# Reviewing nanobody substitutions against a NodB homology domain protein

The target is a NodB homology domain-containing protein from Bacteroidota.

Target sequence: MRTLLIVMLTVFAFSSNAQFKWPNGTKAAVVFTYDDGLDCHLDVAVPQLDEFGLKGTFFCTGNSPSLYNRTEEWRAITTRGHELGNHTLFHPCDGAGRDWVKPEYDLRTYTPEQIVAELKTANTLLKAVDGKTDRSYGYTCSDYVAGGVDFTDSIKNMFVAARCDGPIPEAMNGYKTWKTPSYTSVDPDIKDLIAQVEEAKAKGTIVVFMFHSVGGGYLNTAADVHKKLLQYVSENSDDLYSDSFINVMKYVKENQ

Starting nanobody, numbered sequentially along the chain: DVQLVESGGGSVQAGGSLRLSCAASGRTLSVLAMAWFRQAPGKEREFVVAIDLIGGGASYADSVKGRFTISVDNAKDTVYLQMNSLKPEDTAVYYCAAGSWPSSRTERYHYWGLGTQVTVSS

In silico complex, binder last:
């Protein structure tokens, strides 16, 4: 007689784990990120994002001339939902095969303690700009090794998530929030960018765009191409979730 | 996704030459760097050369510098490795790799070919 009650209670457990789902029935996330803290980010990218009600994340180097010369404008975008992310102070990179990397900013000659200290200082600088304590990180040159040591574990308590590079993930199960893939391109056609959005949608996952210059400059995306991408994403908001990198990563971590 | 197919491997006597090719296909717009690595039996995969497909800059391992030359066919999404003055120590499986940034580190490449055997006899 008492054995029948135990059988009924065990059925509940097999249904408990959750397929990952994006908010409000959307099929994929699209995240717009911009590196180096450039004047064109303020002059082109932000006005276009604002036009379509979209949010971006701007990974600024602490020594950016734009951040120094236009600090109040950089602060102001954060009141409209855009994020400032940490991109180091001096943009150190692994200098192997990159003769433009100066010896004093070569990650091969850093210690792990040096990169952690630089990132802490960059967080202090950004807090002085926008008053925020939650922060995201963008690996410079997508490099995560300093002095021969992967420093990712040393920075996990300093950030919500960290953007790296790589292909659109196949699934959100096992998504690596401290080395997130991101899609980099140079002089893309709009069709190529839309194809990345559609791939993320087909997989049920995420595309994180890594832009540099918008509307002219290095590693460029043409201004009209960037605008058309934003228009496409805004017009497909029933299917596409978009927010700052930090907010999307908070969602991912809460719903994995 | 991106597929990488190596060809041009084979056997040659010391002092000879071979030319490897690696053809990239599929969604290659995110491929901004390509590299060659090699692996001899019982050894770790070792860096040979990387090239920045945007700027054209190349970086070679010291052991091959002056003997190996990487080049790009922009029309065909193909890189070539010209290997001259080959030595028995160059015997390995040669792998093509692709990613967004040039690097000497294997973990920085997201796409890999299946490899092509190069054998250099004394």
């Amino acid at each position: 007689m008492r054995t029948l009650l135990i059988v009924m209670l065990t059925v509940f457990a097999f249904s408990s784990n959750a397929q990952f789902k994006w908010p409000n029935g959307t099929k994929a996330a699209v995240v717009f990120t911009y590196d180096d803290g450039l004047d064109c980010h303020l002059d082109v990218a932000v006005p276009q994002l604002d036009e379509f009600g979209l949010k971006g994340t701007f990974f600024c180097t602490g020594n950016s001339p734009s951040l120094y010369n236009r600090t109040e404008e950089w602060r102001a975008i954060t009141t409209r939902g855009h994020e400032l992310g940490n991109h180091t102070l001096f943009h150190p990179c692994d200098g192997a095969g990159r003769d433009w990397v100066k010896p004093e900013y070569d990650l091969r000659t850093y210690t792990p303690e040096q990169i952690v200290a630089e990132l802490k200082t960059a967080n202090t600088l950004l807090k002085a700009v926008d008053g925020k304590t939650d922060r995201s990180y963008g690996y410079t040159c997508s490099d995560y090794v300093a002095g021969g040591v992967d420093f990712t574990d040393s920075i996990k308590n300093m950030f919500v998530a960290a953007r790296c590079d790589g292909p659109i993930p196949e699934a959100m199960n096992g998504y690596k929030t401290w080395k997130t893939p991101s899609y980099t391109s140079v002089d893309p056609d709009i069709k190529d960018l839309i194809a990345q959005v559609e791939e993320a949608k087909a997989k049920g996952t995420i595309v994180v765009f890594m832009f540099h210059s918008v509307g002219g400059g290095y590693l460029n995306t043409a201004a009209d191409v960037h605008k058309k991408l934003l228009q496409y994403v805004s017009e497909n908001s029933d299917d596409l979730y978009s927010d700052s990198f930090i907010n999307v990563m908070k969602y991912v971590k809460e719903n994995q | 996704d991106v597929q990488l197919v190596e060809s041009g491997g084979g056997s040659v006597q010391a002092g000879g030459s071979l030319r490897l090719s690696c053809a990239a296909s599929g969604r290659t717009l995110s491929v901004l760097a390509m590299a060659w690595f090699r692996q001899a039996p019982g050894k770790e995969r070792e860096f040979v050369v990387a090239i920045d497909l945007i700027g054209g800059g190349a970086s070679y391992a010291d052991s091959v510098k002056g003997r190996f030359t990487i080049s790009v066919d922009n029309a065909k999404d193909t890189v070539y490795l010209q290997m001259n003055s080959l030595k028995p120590e160059d015997t390995a499986v040669y792998y093509c790799a692709a990613g967004s940034w040039p690097s000497s580190r294997t973990e920085r490449y997201h796409y890999w070919g299946l490899g092509t055997q190069v054998t250099v006899s004394s």

All structures and outcomes described here come from model predictions, and none from experiment.

## Leu32 to Ile

Predicted engagement of the target by the Leu32 to Ile mutant wanes relative to the starting design, which remains the template, meaning the best design so far. In CDR1 of the binder, Leu32 rests against the target's Thr184 and Val186. With isoleucine, the model cannot place the binder reliably. Both side chains are hydrophobic and equal in size, so the likely problem is shape: isoleucine branches closer to the backbone.

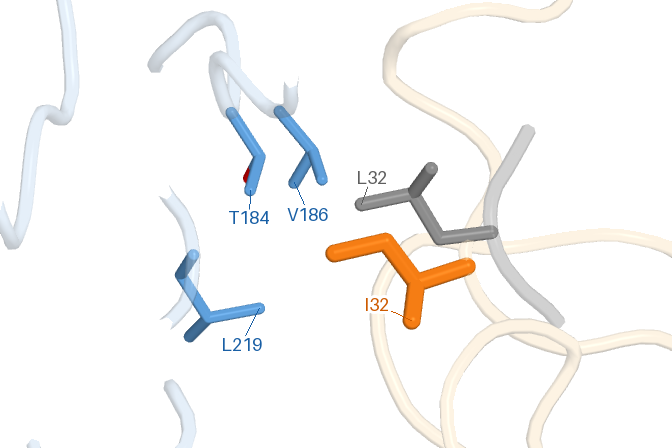
Leu32 to Ile near the target's Thr184, Val186 and Leu219, with the old side chain gray, the new one orange and target residues blue. Only one of the repeated predictions is pictured each time, with dashes for its possible hydrogen bonds; a bond that most other predictions lack is treated as absent in the text.

## Tyr111 to Trp

The binder bearing Tyr111 to Trp is predicted to engage the target more tightly than the template does. This CDR3 position lies against the target's Pro167 both before and after the substitution. Aromatic faces pair well with proline rings, and the broader indole may cover this one better. The binder's Ser30 also gains a hydrogen bond to the backbone of the target's Thr184. Trp111 is carried forward.

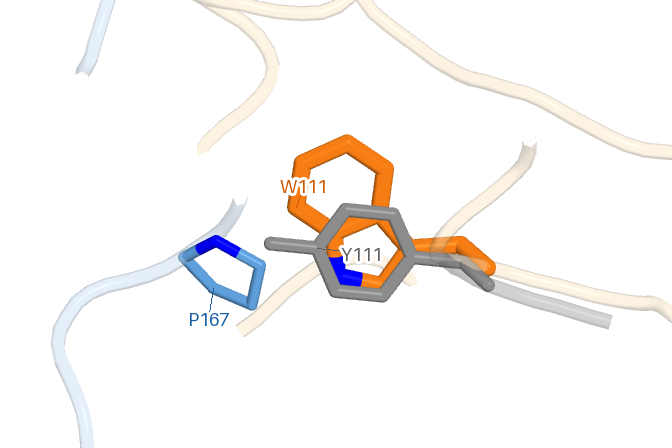
Tyr111 to Trp beside the target's Pro167.

## Leu32 to Gln

With Leu32 to Gln applied, predicted binding to the target is greatly reduced. A polar amide replaces the hydrocarbon that meets the target's Thr184 and Val186, and no dependable binding arrangement emerges. Taken with the isoleucine result, this suggests that the site prefers both the nonpolar character and the shape of leucine. Leu32 stays.

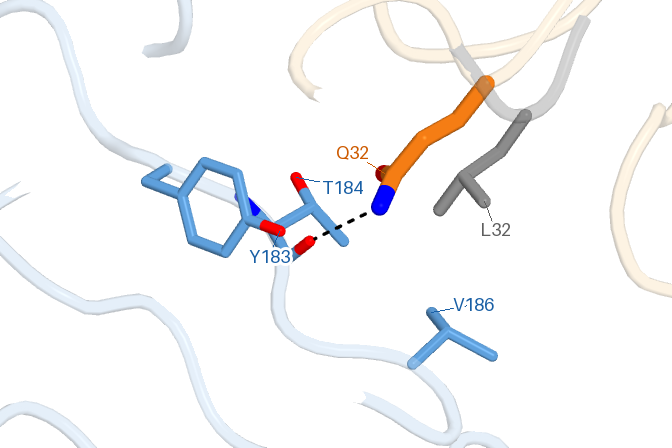
Leu32 to Gln near the target's Tyr183, Thr184 and Val186.

## Ser103 to Glu

The Ser103 to Glu substitution is predicted to leave the binder far less able to bind the target. Ser103, in CDR3, only grazes the target's Ala96 and Arg98. Glutamate might seem a natural partner for that arginine, but the mutant's position on the target becomes uncertain. A longer, charged side chain may crowd the loop or sit poorly near the target's acidic residues, though the contacts do not settle the cause. Serine is retained.

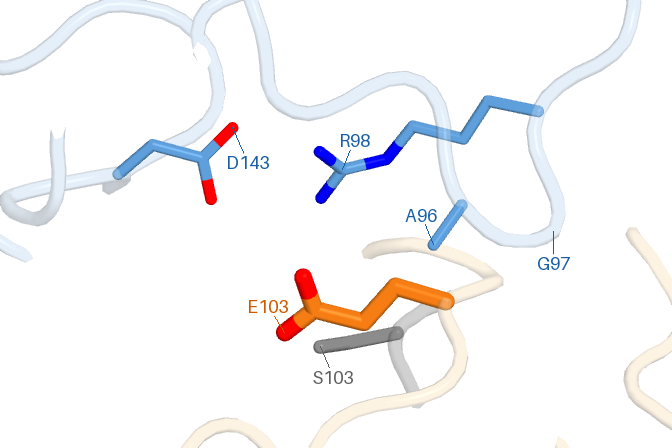
Ser103 to Glu with the target's Ala96, Gly97, Arg98 and Asp143.

## Arg105 to Gly

Modelled engagement of the target falls sharply in the Arg105 to Gly mutant. In the template, this CDR3 arginine forms a salt bridge with the target's Asp94 and leans against Val145. Glycine offers no side chain for either interaction and probably loosens the loop as well. The model finds no convincing complex, and the template is unchanged.

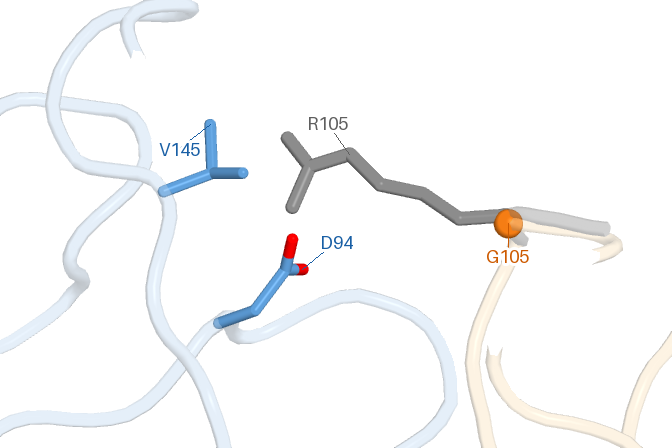
Arg105 to Gly near the target's Asp94 and Val145.

## Ser59 to Asn and Ser104 to Arg

The binder bearing Ser59 to Asn and Ser104 to Arg is expected to engage the target far less tightly than the template does. Ser59, in CDR2, sits against the target's Gly97 and hydrogen bonds to its backbone and to Asp99. Ser104, in CDR3, just brushes the target's Ala96. The double mutant cannot be positioned with confidence. Both substitutions add bulk beside the same target loop, so crowding is plausible, but neither can be blamed individually. Both serines stay.

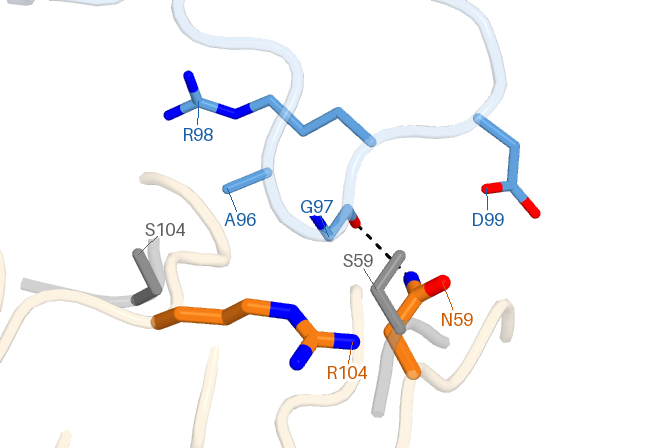
Ser59 to Asn and Ser104 to Arg along the target's Ala96, Gly97, Arg98 and Asp99.

## Glu107 to Asp

With Glu107 to Asp applied, predicted binding to the target is greatly enhanced. The CDR3 glutamate makes only glancing contact with the target's Tyr144, whereas aspartate nestles against it and forms a hydrogen bond. The binder's Trp101 also picks up a hydrogen bond to the target's Asp165. Since the charge is the same, the gain probably comes from geometry, with the shorter side chain holding its carboxylate where the tyrosine can reach it. Asp107 joins Trp111 in the template.

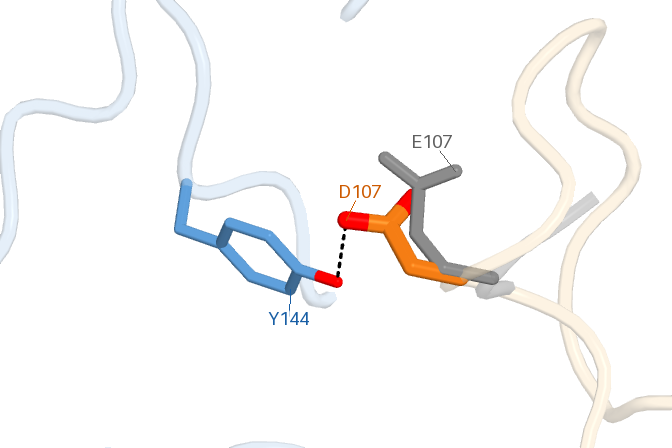
Glu107 to Asp beside the target's Tyr144.

## Arg108 to Ser

The Arg108 to Ser substitution is predicted to leave the binder much less able to bind the target. This CDR3 arginine lies along the target's Ser142 and Tyr144, hydrogen bonds to the Ser142 backbone and forms a salt bridge with Asp165. Serine is short and neutral, so it presumably cannot span these partners or complement the acid. No reliable complex is obtained, and Arg108 remains.

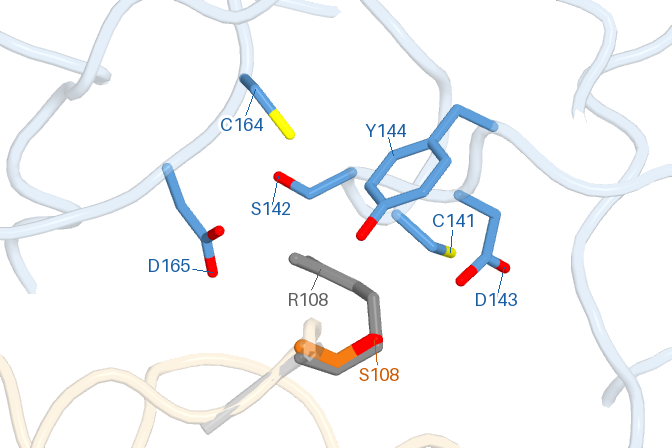
Arg108 to Ser among the target's Cys141, Ser142, Asp143, Tyr144, Cys164 and Asp165.

## Ala58 to Thr

Predicted engagement of the target by the Ala58 to Thr mutant persists essentially unchanged. Neither residue at this CDR2 position keeps a consistent contact with the target, which may be why the added bulk and hydroxyl group matter little. The binder's Trp111 newly touches the target's Tyr183, without a clear benefit. The template keeps Ala58.

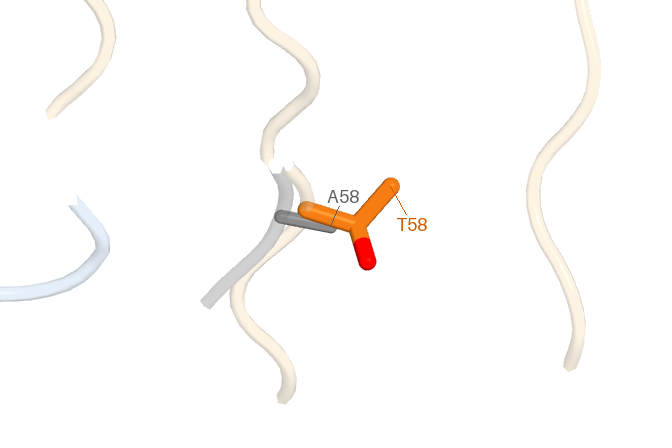
Ala58 to Thr, with no target residue near enough to be drawn.

## Pro102 to Ile and Arg105 to Tyr

The binder bearing Pro102 to Ile and Arg105 to Tyr, both in CDR3, is predicted to engage the target more tightly than the template does. Ile102 preserves proline's backbone hydrogen bond to the target's Arg98 and adds close contact with Gly97 and Arg98. Tyr105 meets the target's Val145, as the arginine does. In this template Arg105 no longer shows its salt bridge with Asp94, so giving up the charge may cost little.

Elsewhere, the binder's Ser59 settles against the target's Ala96. Binder Trp101 gains packing with the target's Ser142 and Asp165 but loses its hydrogen bond to the latter, and binder Asp107 no longer presses against Tyr144. A closer nonpolar fit could explain the net gain, although the share of each substitution is unknown. Both are carried forward.

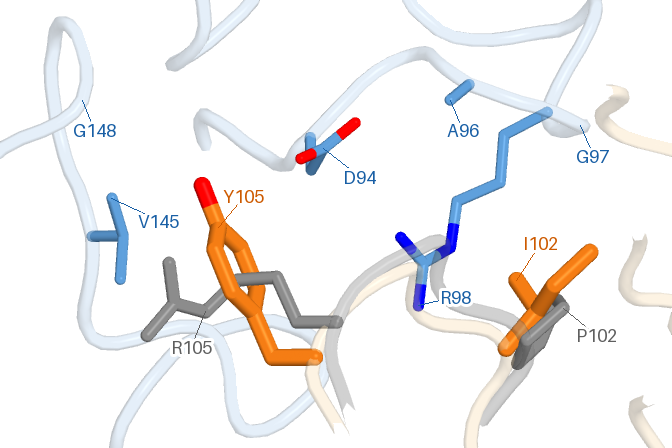
Pro102 to Ile and Arg105 to Tyr with the target's Asp94, Ala96, Gly97, Arg98, Val145 and Gly148.

## Trp101 to Leu

With Trp101 to Leu applied, computed binding to the target is severely reduced. This CDR3 tryptophan fills a site lined by the target's Cys141, Ser142, Asp165, Thr184, Met210, His212 and Leu219, and hydrogen bonds to Ser142. Leucine retains only the contact with Cys141. It appears too small for the space, and its side chain has no hydrogen bond donor.

The surrounding interface shifts too. The binder's Leu29 leaves the target's Ser185, and binder Arg108 comes close to the like-charged target Arg98. New contacts from the binder's Arg27 to Glu199 and Ser100 to Asp165 evidently do not compensate. Trp101 is kept.

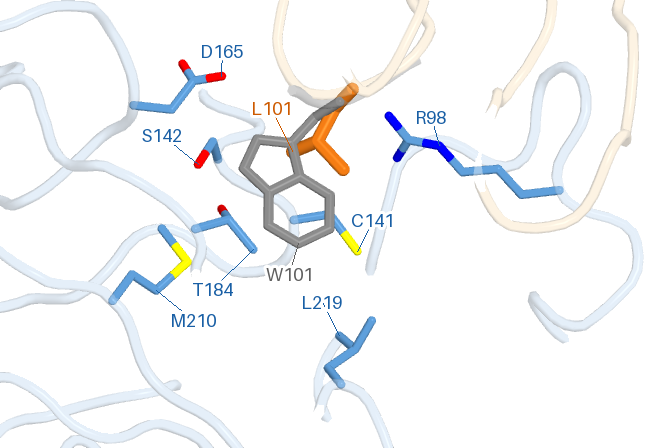
Trp101 to Leu amid the target's Arg98, Cys141, Ser142, Asp165, Thr184, Met210 and Leu219.

## Asp107 to Leu and Arg108 to His

Together, Asp107 to Leu and Arg108 to His are expected to leave the binder far less able to bind the target. In the template, Asp107 hydrogen bonds to the target's Tyr144. Arg108 forms salt bridges with the target's Asp143 and Asp165 and hydrogen bonds to the backbone of Cys141 and Ser142. Leucine's side chain cannot hydrogen bond, while histidine is shorter than arginine and mostly uncharged at neutral pH. The model settles on no trustworthy placement, and either substitution or both could be responsible. Neither is adopted.

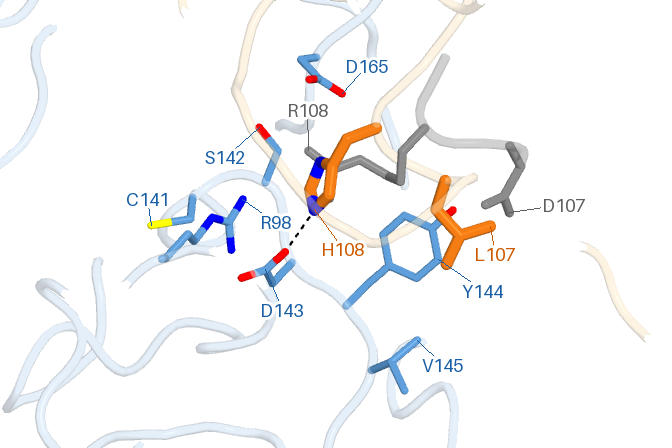
Asp107 to Leu and Arg108 to His near the target's Arg98, Cys141, Ser142, Asp143, Tyr144, Val145 and Asp165.

## Arg108 to Asn

Predicted engagement of the target by the Arg108 to Asn mutant drops steeply. Asparagine still hydrogen bonds to the target's Ser142 backbone and touches Asp165, but the salt bridges and the bond to Cys141 disappear. In CDR1, the binder's Arg27 loses its salt bridge with the target's Glu199, and Leu29 parts from Ser185 and Pro188.

New contacts from the binder's Ser30, Ser100 and Tyr105 to the target's Tyr183, Thr184 and Tyr144, respectively, do not offset these losses. As with serine, a shorter neutral side chain seems unable to replace a long positive one in this acidic patch. Arg108 stays.

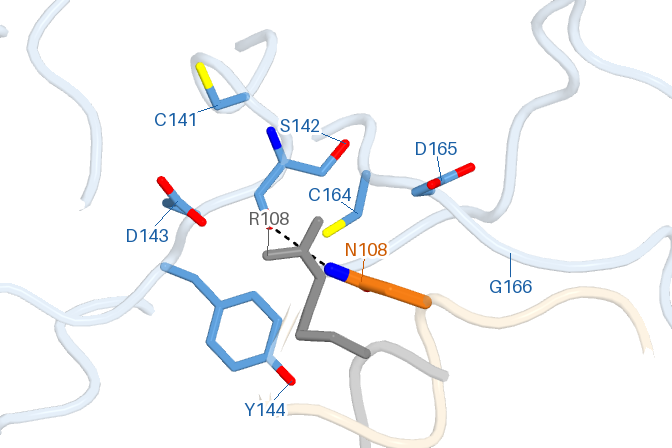
Arg108 to Asn with the target's Cys141, Ser142, Asp143, Tyr144, Cys164, Asp165 and Gly166.

## Tyr105 to His

The binder bearing Tyr105 to His is predicted to engage the target less tightly than the template does. Tyrosine rests against the target's Val145, while the smaller, more polar histidine scarcely reaches it. Across arginine, glycine, tyrosine and histidine, the common requirement appears to be a side chain long enough to cover that valine. Tyr105 is retained.

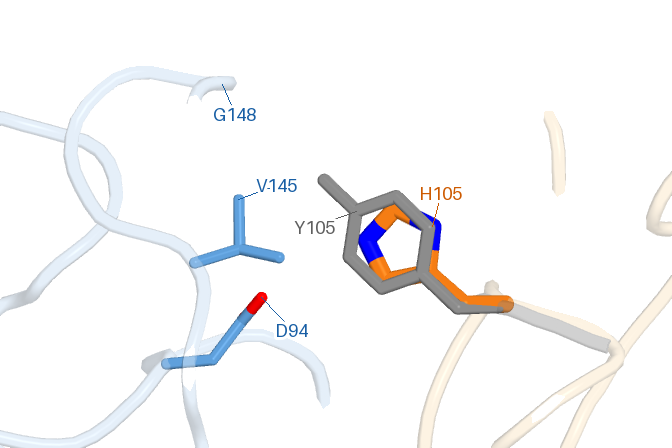
Tyr105 to His near the target's Asp94, Val145 and Gly148.

## The resulting design

The best design carries Pro102 to Ile, Arg105 to Tyr, Glu107 to Asp and Tyr111 to Trp, all in CDR3. It is predicted to bind far better than the starting nanobody, and its interface is modelled with confidence.

Final sequence: DVQLVESGGGSVQAGGSLRLSCAASGRTLSVLAMAWFRQAPGKEREFVVAIDLIGGGASYADSVKGRFTISVDNAKDTVYLQMNSLKPEDTAVYYCAAGSWISSYTDRYHWWGLGTQVTVSS

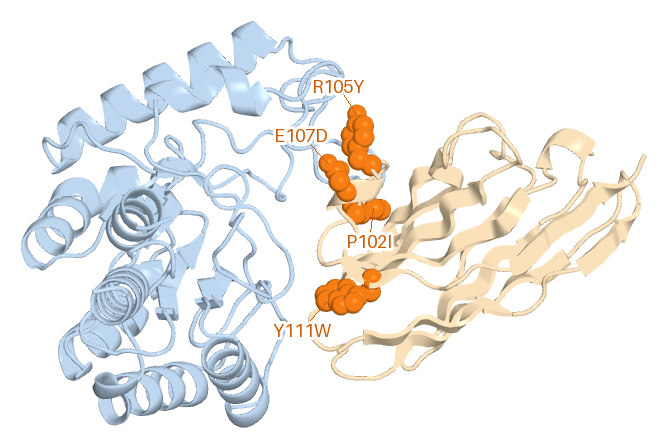
The final complex, with the target pale blue, the binder pale orange and side chains that differ from the start as orange spheres.

## What this target wants from a binder

The predictions favor an interface anchored by the binder's Trp101 and Arg108. Position 101 calls for a large aromatic side chain that fills the site around the target's Cys141, Met210 and His212. Position 108 calls for a long, positive one that reaches the target's Asp143, Asp165 and nearby backbone.

Around these anchors, the predictions favor aspartate at binder position 107 for the target's Tyr144, a long side chain such as tyrosine at 105 for Val145, and leucine at 32 for Val186. Isoleucine at 102 is supported only in combination with Tyr105. Tryptophan is preferred over tyrosine at 111, although its Pro167 contact is not evident in the final model. The binder's Arg27, Leu29, Ser30, Ile54 and His110 also contact the target, but remain untested.

The predictions argue against shrinking the side chains at binder positions 101, 105 or 108, replacing Leu32 with isoleucine or glutamine, placing glutamate at 103, or enlarging Ser59 and Ser104 together. Threonine at position 58, which has no steady target contact, offers no predicted gain.